Scientist: The target is a DUF2623 family protein from Enterobacteriaceae: MKNEFARGVMDGMKSQHPQEIAAFTDYRADYKRGFILGYCHQLERRYGEMALAAWKAGILTRRYGLDQALMREFFTDFRSERLVRSFNRGYQEAAALPAPGAAA

The starting minibinder is: ETAFELFIRQVQEFIKELPSPESRELKKAIREVIDEAEERYRSGGPSVGFPEYLERFAKYMEKGMKIIEREERRRRR

Modelled complex:
Amino acid sequence: MKNEFARGVMDGMKSQHPQEIAAFTDYRADYKRGFILGYCHQLERRYGEMALAAWKAGILTRRYGLDQALMREFFTDFRSERLVRSFNRGYQEAAALPAPGAAA
Amino acid sequence: ETAFELFIRQVQEFIKELPSPESRELKKAIREVIDEAEERYRSGGPSVGFPEYLERFAKYMEKGMKIIEREERRRRR
Repeated sequence: MKNEFARGVMDGMKSQHPQEIAAFTDYRADYKRGFILGYCHQLERRYGEMALAAWKAGILTRRYGLDQALMREFFTDFRSERLVRSFNRGYQEAAALPAPGAAA
Repeated sequence: ETAFELFIRQVQEFIKELPSPESRELKKAIREVIDEAEERYRSGGPSVGFPEYLERFAKYMEKGMKIIEREERRRRR
């Protein structure tokens, strides 16, 4: 599959260890965005935990060096500001922790 | 580029990778959802329903990957 976003989504839905993606600079932004969205989709399907998924998305957005405001838009319509707040909290918490080899 | 515009562009690129004619009905279904999303975005403005559309498109991506895999197996028999 040549579409990096779609490839990222499929890989994210299968991933148990998302931090491993952050360690490689070879991945393009489209792949990283897809990965985050696919991983969050799997978390929601598996655990029914939308706030947890949004929180994780915030962490991964920062670790992958992606734009906070752009990625946050994907969580704006979760029926309240709760998911956006969880996303922002994850993003802020990632700043307090050392990145596992990924560029900021 | 907004998250909506980015997402729609990526879904349109995914459609181009789907095999024809095996994916005809799936492509039609995806295009209908794109049209619906664009209309709602224009009417509702920012903060319209991305989680719902993400879930729907993820399901279509799963279906599309199954078709691609099936076609690859058929061609190798």

Every structure and binding effect we discuss is computed, not measured.

In the first trial, does E to V at position 71 weaken the binder's hold on the target?

Colleague: No, the predicted hold is about the same. Neither side chain makes steady contact with the target from this spot on helix 3, which probably explains why losing the charge matters little. The starting design remains the running best.

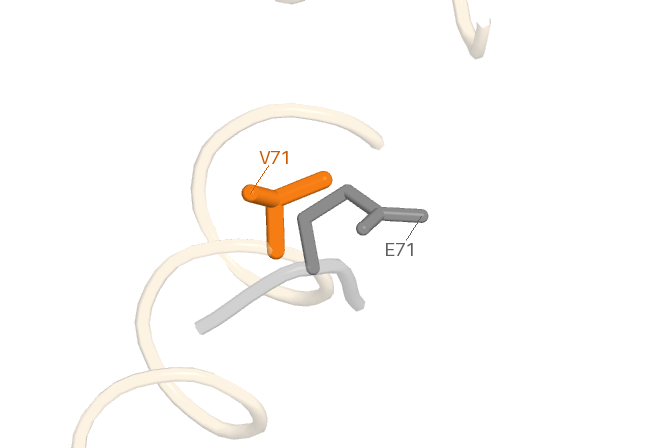
E to V at position 71, with the old binder laid onto the new pose, the old side chain gray and the new one orange; target residues, blue in close-ups, are too distant to appear here. Throughout, dashed lines are the polar contacts of just the one model drawn; some don't hold up in repeat predictions, and the text doesn't count them.

Scientist: Suppose the binder has Q to N at position 10, E to Y at 13 and L to D at 54. Is it a poorer binder?

Colleague: Yes, it is predicted to be poorer, so none is kept. On helix 1, N10 still rests against target F5 but lacks glutamine's hydrogen bonds to target N3 and D30. Y13 leans on target K2, whereas E13 only grazes N3. On helix 3, D54 gives up leucine's contact with target L37. A carboxylate plausibly suits that nonpolar neighbor badly, but the pose also shifts, and no single replacement can be blamed.

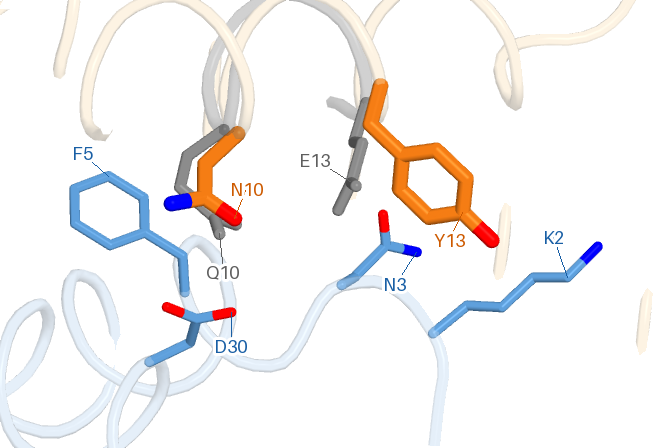
Q to N at position 10 and E to Y at 13, with target K2, N3, F5 and D30.

Scientist: Imagine the running best with A to Y at position 3, Q to Y at 10 and M to F at 65. How does its affinity compare?

Colleague: Its predicted affinity is lower, and the starting design stays. On helix 1, Y3 still touches target E73 but loses the backbone hydrogen bond to it and the contact with F74. Y10 keeps glutamine's partners and adds a hydrogen bond to target R33. On helix 3, F65 trades target M1 for A6 while keeping M10. The losses may outweigh the gains, but the effects cannot be separated.

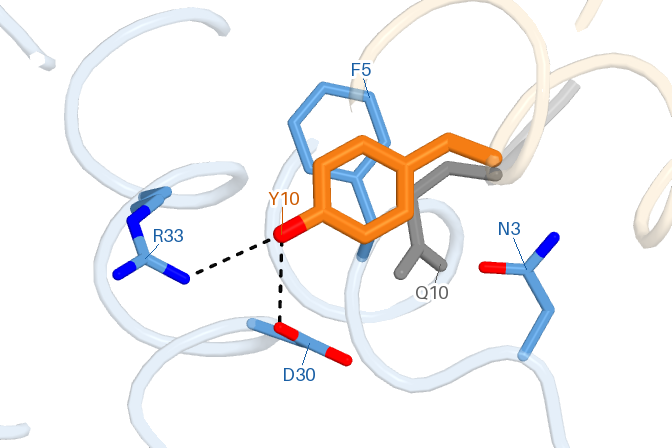
Q to Y at position 10, with target N3, F5, D30 and R33.

Scientist: Do A to M at position 3 and L to F at 54 loosen the hold?

Colleague: No, the modelled hold becomes firmer, and both enter the running best. M3 keeps the backbone hydrogen bond to target E73 and reaches L70 and M71 in place of F74. Where leucine meets only target L37, F54 also meets V9, H41 and F74. Larger nonpolar side chains seem to cover this mostly hydrophobic surface better.

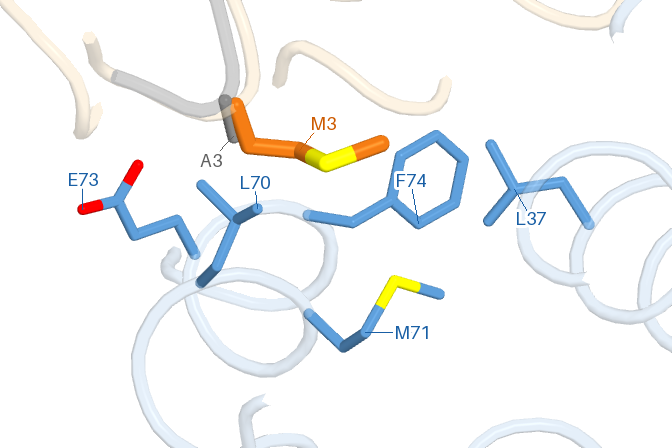
A to M at position 3, with target L37, L70, M71, E73 and F74.

Scientist: Suppose we add T to N at position 2, K to R at 27 and F to W at 50. Does binding suffer?

Colleague: Yes, it is predicted to, and they are dropped. Binder N2, in a loop, skims target L70 and E73 just as threonine does. Position 27 on helix 2 has no lasting contact either way, and W50 on helix 3 lies against target F74 like the phenylalanine. These contacts do not explain the decline.

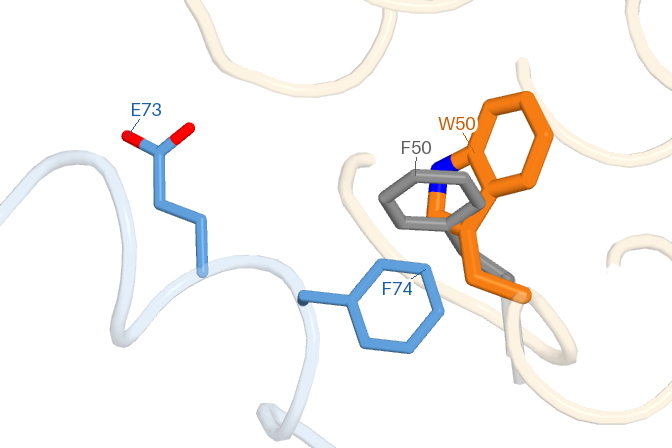
F to W at position 50, with target E73 and F74.

Scientist: Picture a version differing only by L to Y at position 6, G to Y at 44 and P to F at 46. Where does its affinity stand?

Colleague: Higher, by prediction, and it becomes the running best. On helix 1, leucine touches only target R33, while Y6 lies against F5, D30 and R33 and hydrogen bonds to D30 and R33. A ring tipped with a hydroxyl suits such a mix of aromatic and charged neighbors.

The pose also shifts, and positions 44 and 46, previously unengaged, meet a target loop. Y44 on helix 2 touches target R79 and makes a backbone-to-backbone hydrogen bond with F78. On helix 3, F46 touches target F74, and both it and binder S47 pair with the backbone of target T76. Either region could supply the gain.

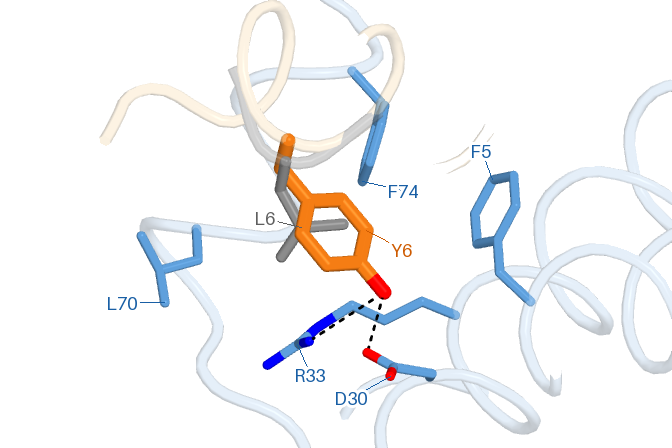
L to Y at position 6, with target F5, D30, R33, L70 and F74.

Scientist: Does E to W at position 17 reduce the hold?

Colleague: Yes, the computed hold is reduced, so E17 stays. From helix 1, glutamate hydrogen bonds to the backbone of target K2 and N3. Tryptophan spreads over target M1, K2 and N3 without those bonds. This exposed backbone appears to prefer a hydrogen bond acceptor to extra bulk.

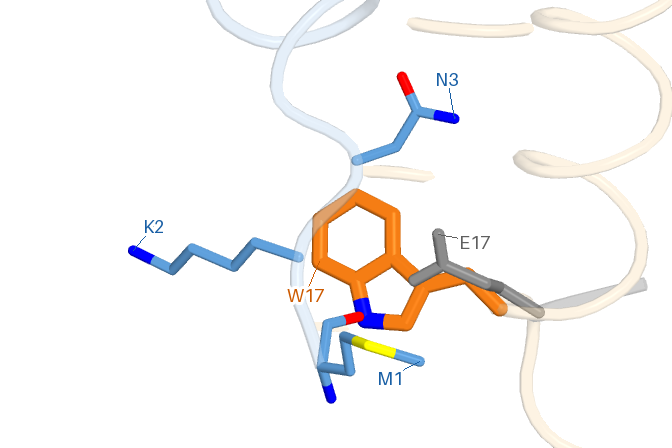
E to W at position 17, with target M1, K2 and N3.

Scientist: Suppose F to M at position 7 and F to L at 14 are present. Is the binder poorer?

Colleague: Yes, poorer in the predictions, and both helix 1 phenylalanines remain. M7 keeps target F5 and adds F74. However, F14 covers target M1, N3 and A6, whereas L14 only brushes N3. Binder Y44 and F46 also lose their backbone pairing with the target loop. Leucine may be too small here, though its effect is not isolated.

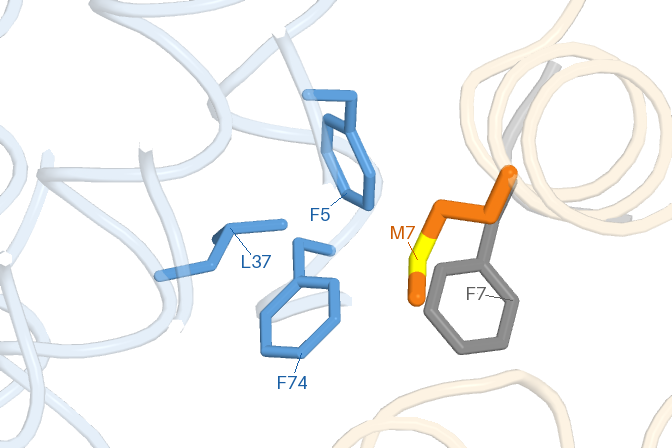
F to M at position 7, with target F5, L37 and F74.

Scientist: Imagine Y to N at position 6, P to A at 51 and E to K at 72. How does affinity compare with the running best?

Colleague: It is predicted to be far lower, so none carries forward. Binder N6 hardly reaches target R33, and tyrosine's packing and hydrogen bonds vanish. On helix 3, proline's contact with target E44 dwindles to alanine's faint touch on H41 and E44, and K72 loses glutamate's marginal contact with target M1. Losing Y6 is the likeliest cause, but that is an inference.

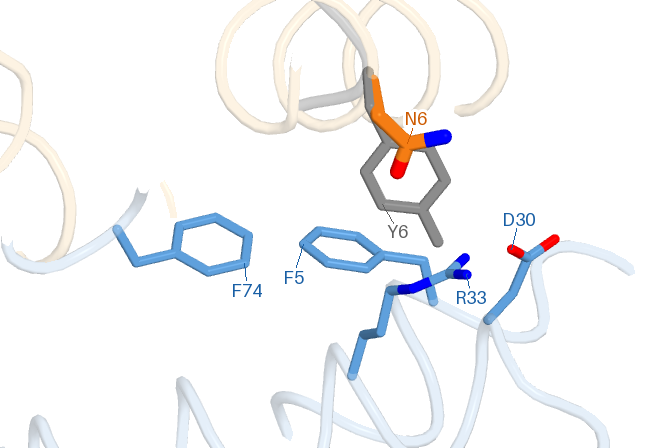
Y to N at position 6, with target F5, D30, R33 and F74.

Scientist: Does A to G at position 58 weaken the grip?

Colleague: No, the expected grip is roughly unchanged, and A58 stays. Its methyl group on helix 3 rests on target M13, while glycine only grazes M10 and M13. That small contact seems dispensable.

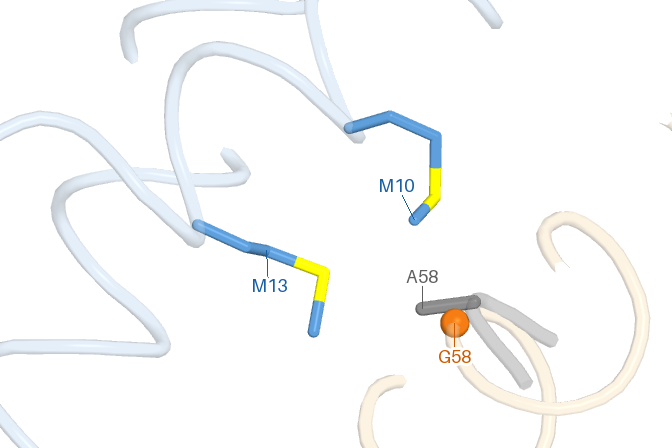
A to G at position 58, with target M10 and M13.

Scientist: Suppose F to M at position 50 comes alone. Does that make a poorer binder?

Colleague: No, it is predicted to be about as good, and F50 is retained. In the current pose phenylalanine has no steady partner, while methionine reaches target F74. Binder Y44 and F46 lose their backbone pairing with the target, so gains and losses may cancel.

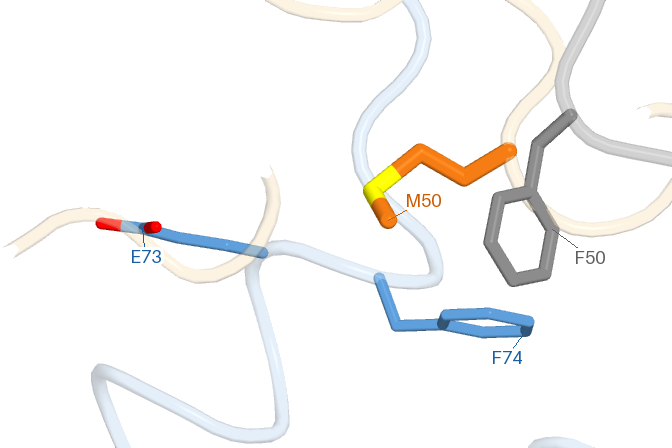
F to M at position 50, with target E73 and F74 and the old binder laid onto the new pose.

Scientist: Consider a version with Y to L at position 6, F to W at 7 and F to L at 54. What happens to affinity?

Colleague: Computed affinity falls sharply, and the running best stands. L6 touches only target R33 and has no hydroxyl for hydrogen bonding. W7 meets target F5 as phenylalanine does, and L54 keeps target V9, L37 and H41 but loses G38. Another large drop accompanies removal of Y6, which suggests it matters, although the other replacements may contribute.

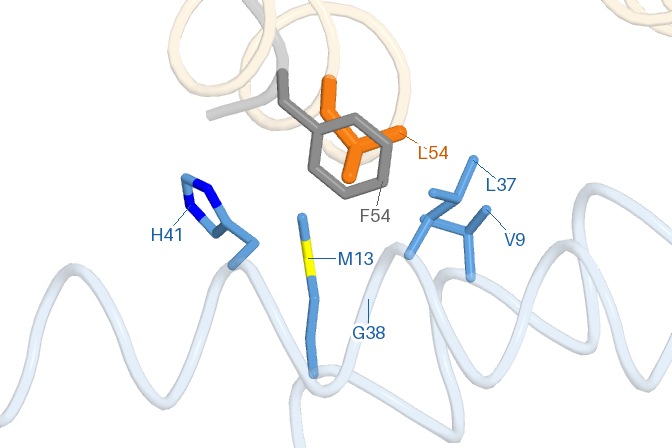
F to L at position 54, with target V9, M13, L37, G38 and H41.

Scientist: Does E to P at position 55 reduce the hold?

Colleague: No, the predicted hold becomes firmer, and P55 joins the running best. Glutamate's salt bridge with target R45 gives way to proline resting against target H41, while binder F54 loses touch with target L37 and G38. Proline often disrupts helices, but this site on helix 3 apparently accepts it. Its compact ring may be worth more than the salt bridge, though the contacts do not fully explain the gain.

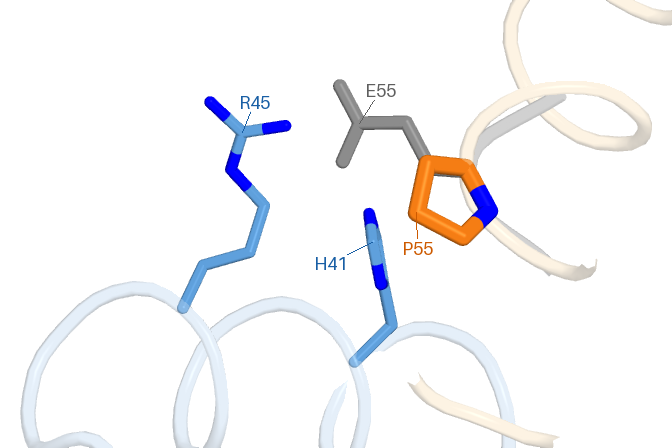
E to P at position 55, with target H41 and R45.

Scientist: Suppose F to L at position 54 is the only replacement. Is the binder poorer for it?

Colleague: Yes, it is modelled as poorer, so F54 stays. The ring contacts target V9 and H41, whereas leucine contacts just L37. This trial isolates the position, and suggests that the broad aromatic ring spans this surface better.

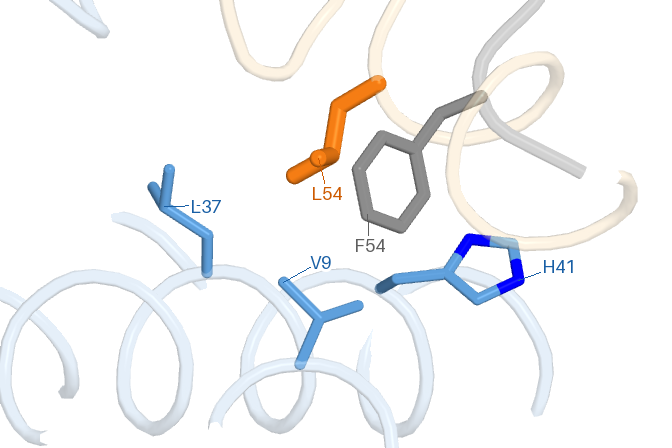
F to L at position 54, with target V9, L37 and H41.

Scientist: Imagine Y to M at position 41, S to N at 47 and F to I at 50. How does affinity compare?

Colleague: It is expected to be lower, and none is adopted. M41 on helix 2 loses a glancing contact with target F78. On helix 3, S47 touches target F75 and hydrogen bonds to the T76 backbone, but N47 only skims target E73 and T76. I50 meets target F74 instead of grazing L37 and H41. Binder Y44 and F46 also lose their backbone pairing. That loss is tolerated with M50, so the further loss of serine's bonds may be what matters.

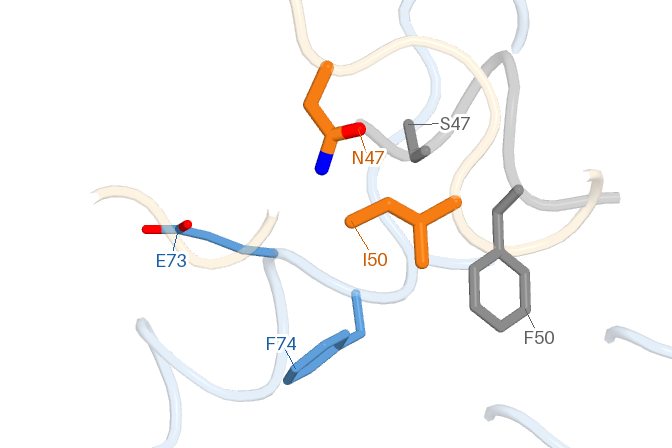
S to N at position 47 and F to I at 50, with target E73 and F74 and the old binder laid onto the new pose.

Scientist: Do Q to D at position 10, F to L at 54 and A to W at 58 weaken the hold?

Colleague: Yes, the predicted hold is far weaker, and they are discarded. D10 keeps glutamine's contacts and gains a salt bridge with target R33, but sits near the like charge of target D30. L54 moves to target F74, leaving V9 and H41, while W58 leaves target M13 for F5, V9, L37 and H41. Binder Y6 loses target F5 and D30. Repulsion and crowding may compound the cost of losing F54.

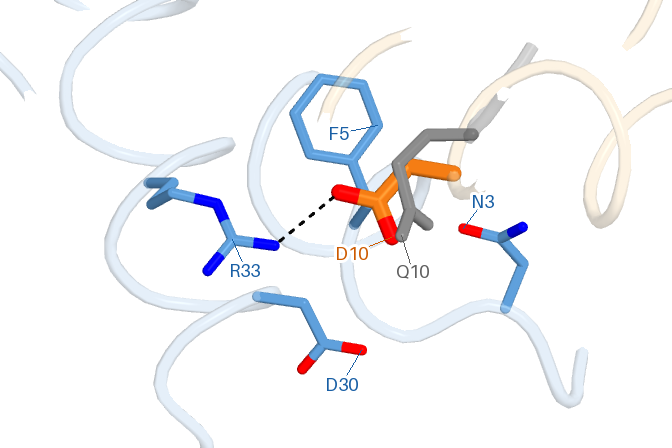
Q to D at position 10, with target N3, F5, D30 and R33.

Scientist: Which design is best overall?

Colleague: The one carrying M3, Y6, Y44, F46, F54 and P55, which is predicted to bind far better than the start: ETMFEYFIRQVQEFIKELPSPESRELKKAIREVIDEAEERYRSYGFSVGFPEYFPRFAKYMEKGMKIIEREERRRRR

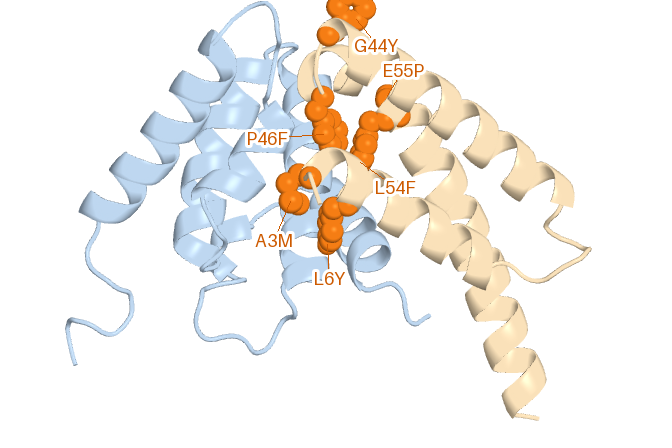
The final complex, with the target pale blue, the binder pale orange and side chains that differ from the start as orange spheres.

Scientist: What does this target want from a binder?

Colleague: On binder helix 1, the predictions favor tyrosine at 6 against target F5, D30 and R33, and an acceptor such as glutamate at 17 for the backbone of target K2 and N3. Around them, binder M3 covers target L70 and F74, binder F7 and Q10 meet target F5, and binder F14 covers target M1 and A6.

They also favor backbone pairing of binder Y44, F46 and S47 with target T76 and F78, and phenylalanine at 54 with proline at 55 beside target H41. Binder M61 and M65 add nonpolar packing on target M10. Only the preferences at 17, 54 and 55 rest on single replacements.

The predictions argue against trading E17's hydrogen bonds for bulk or shrinking F54. Less certainly, they disfavor smaller side chains at binder positions 6 and 14, asparagine at 47, a negative charge at 10 and a large ring at 58.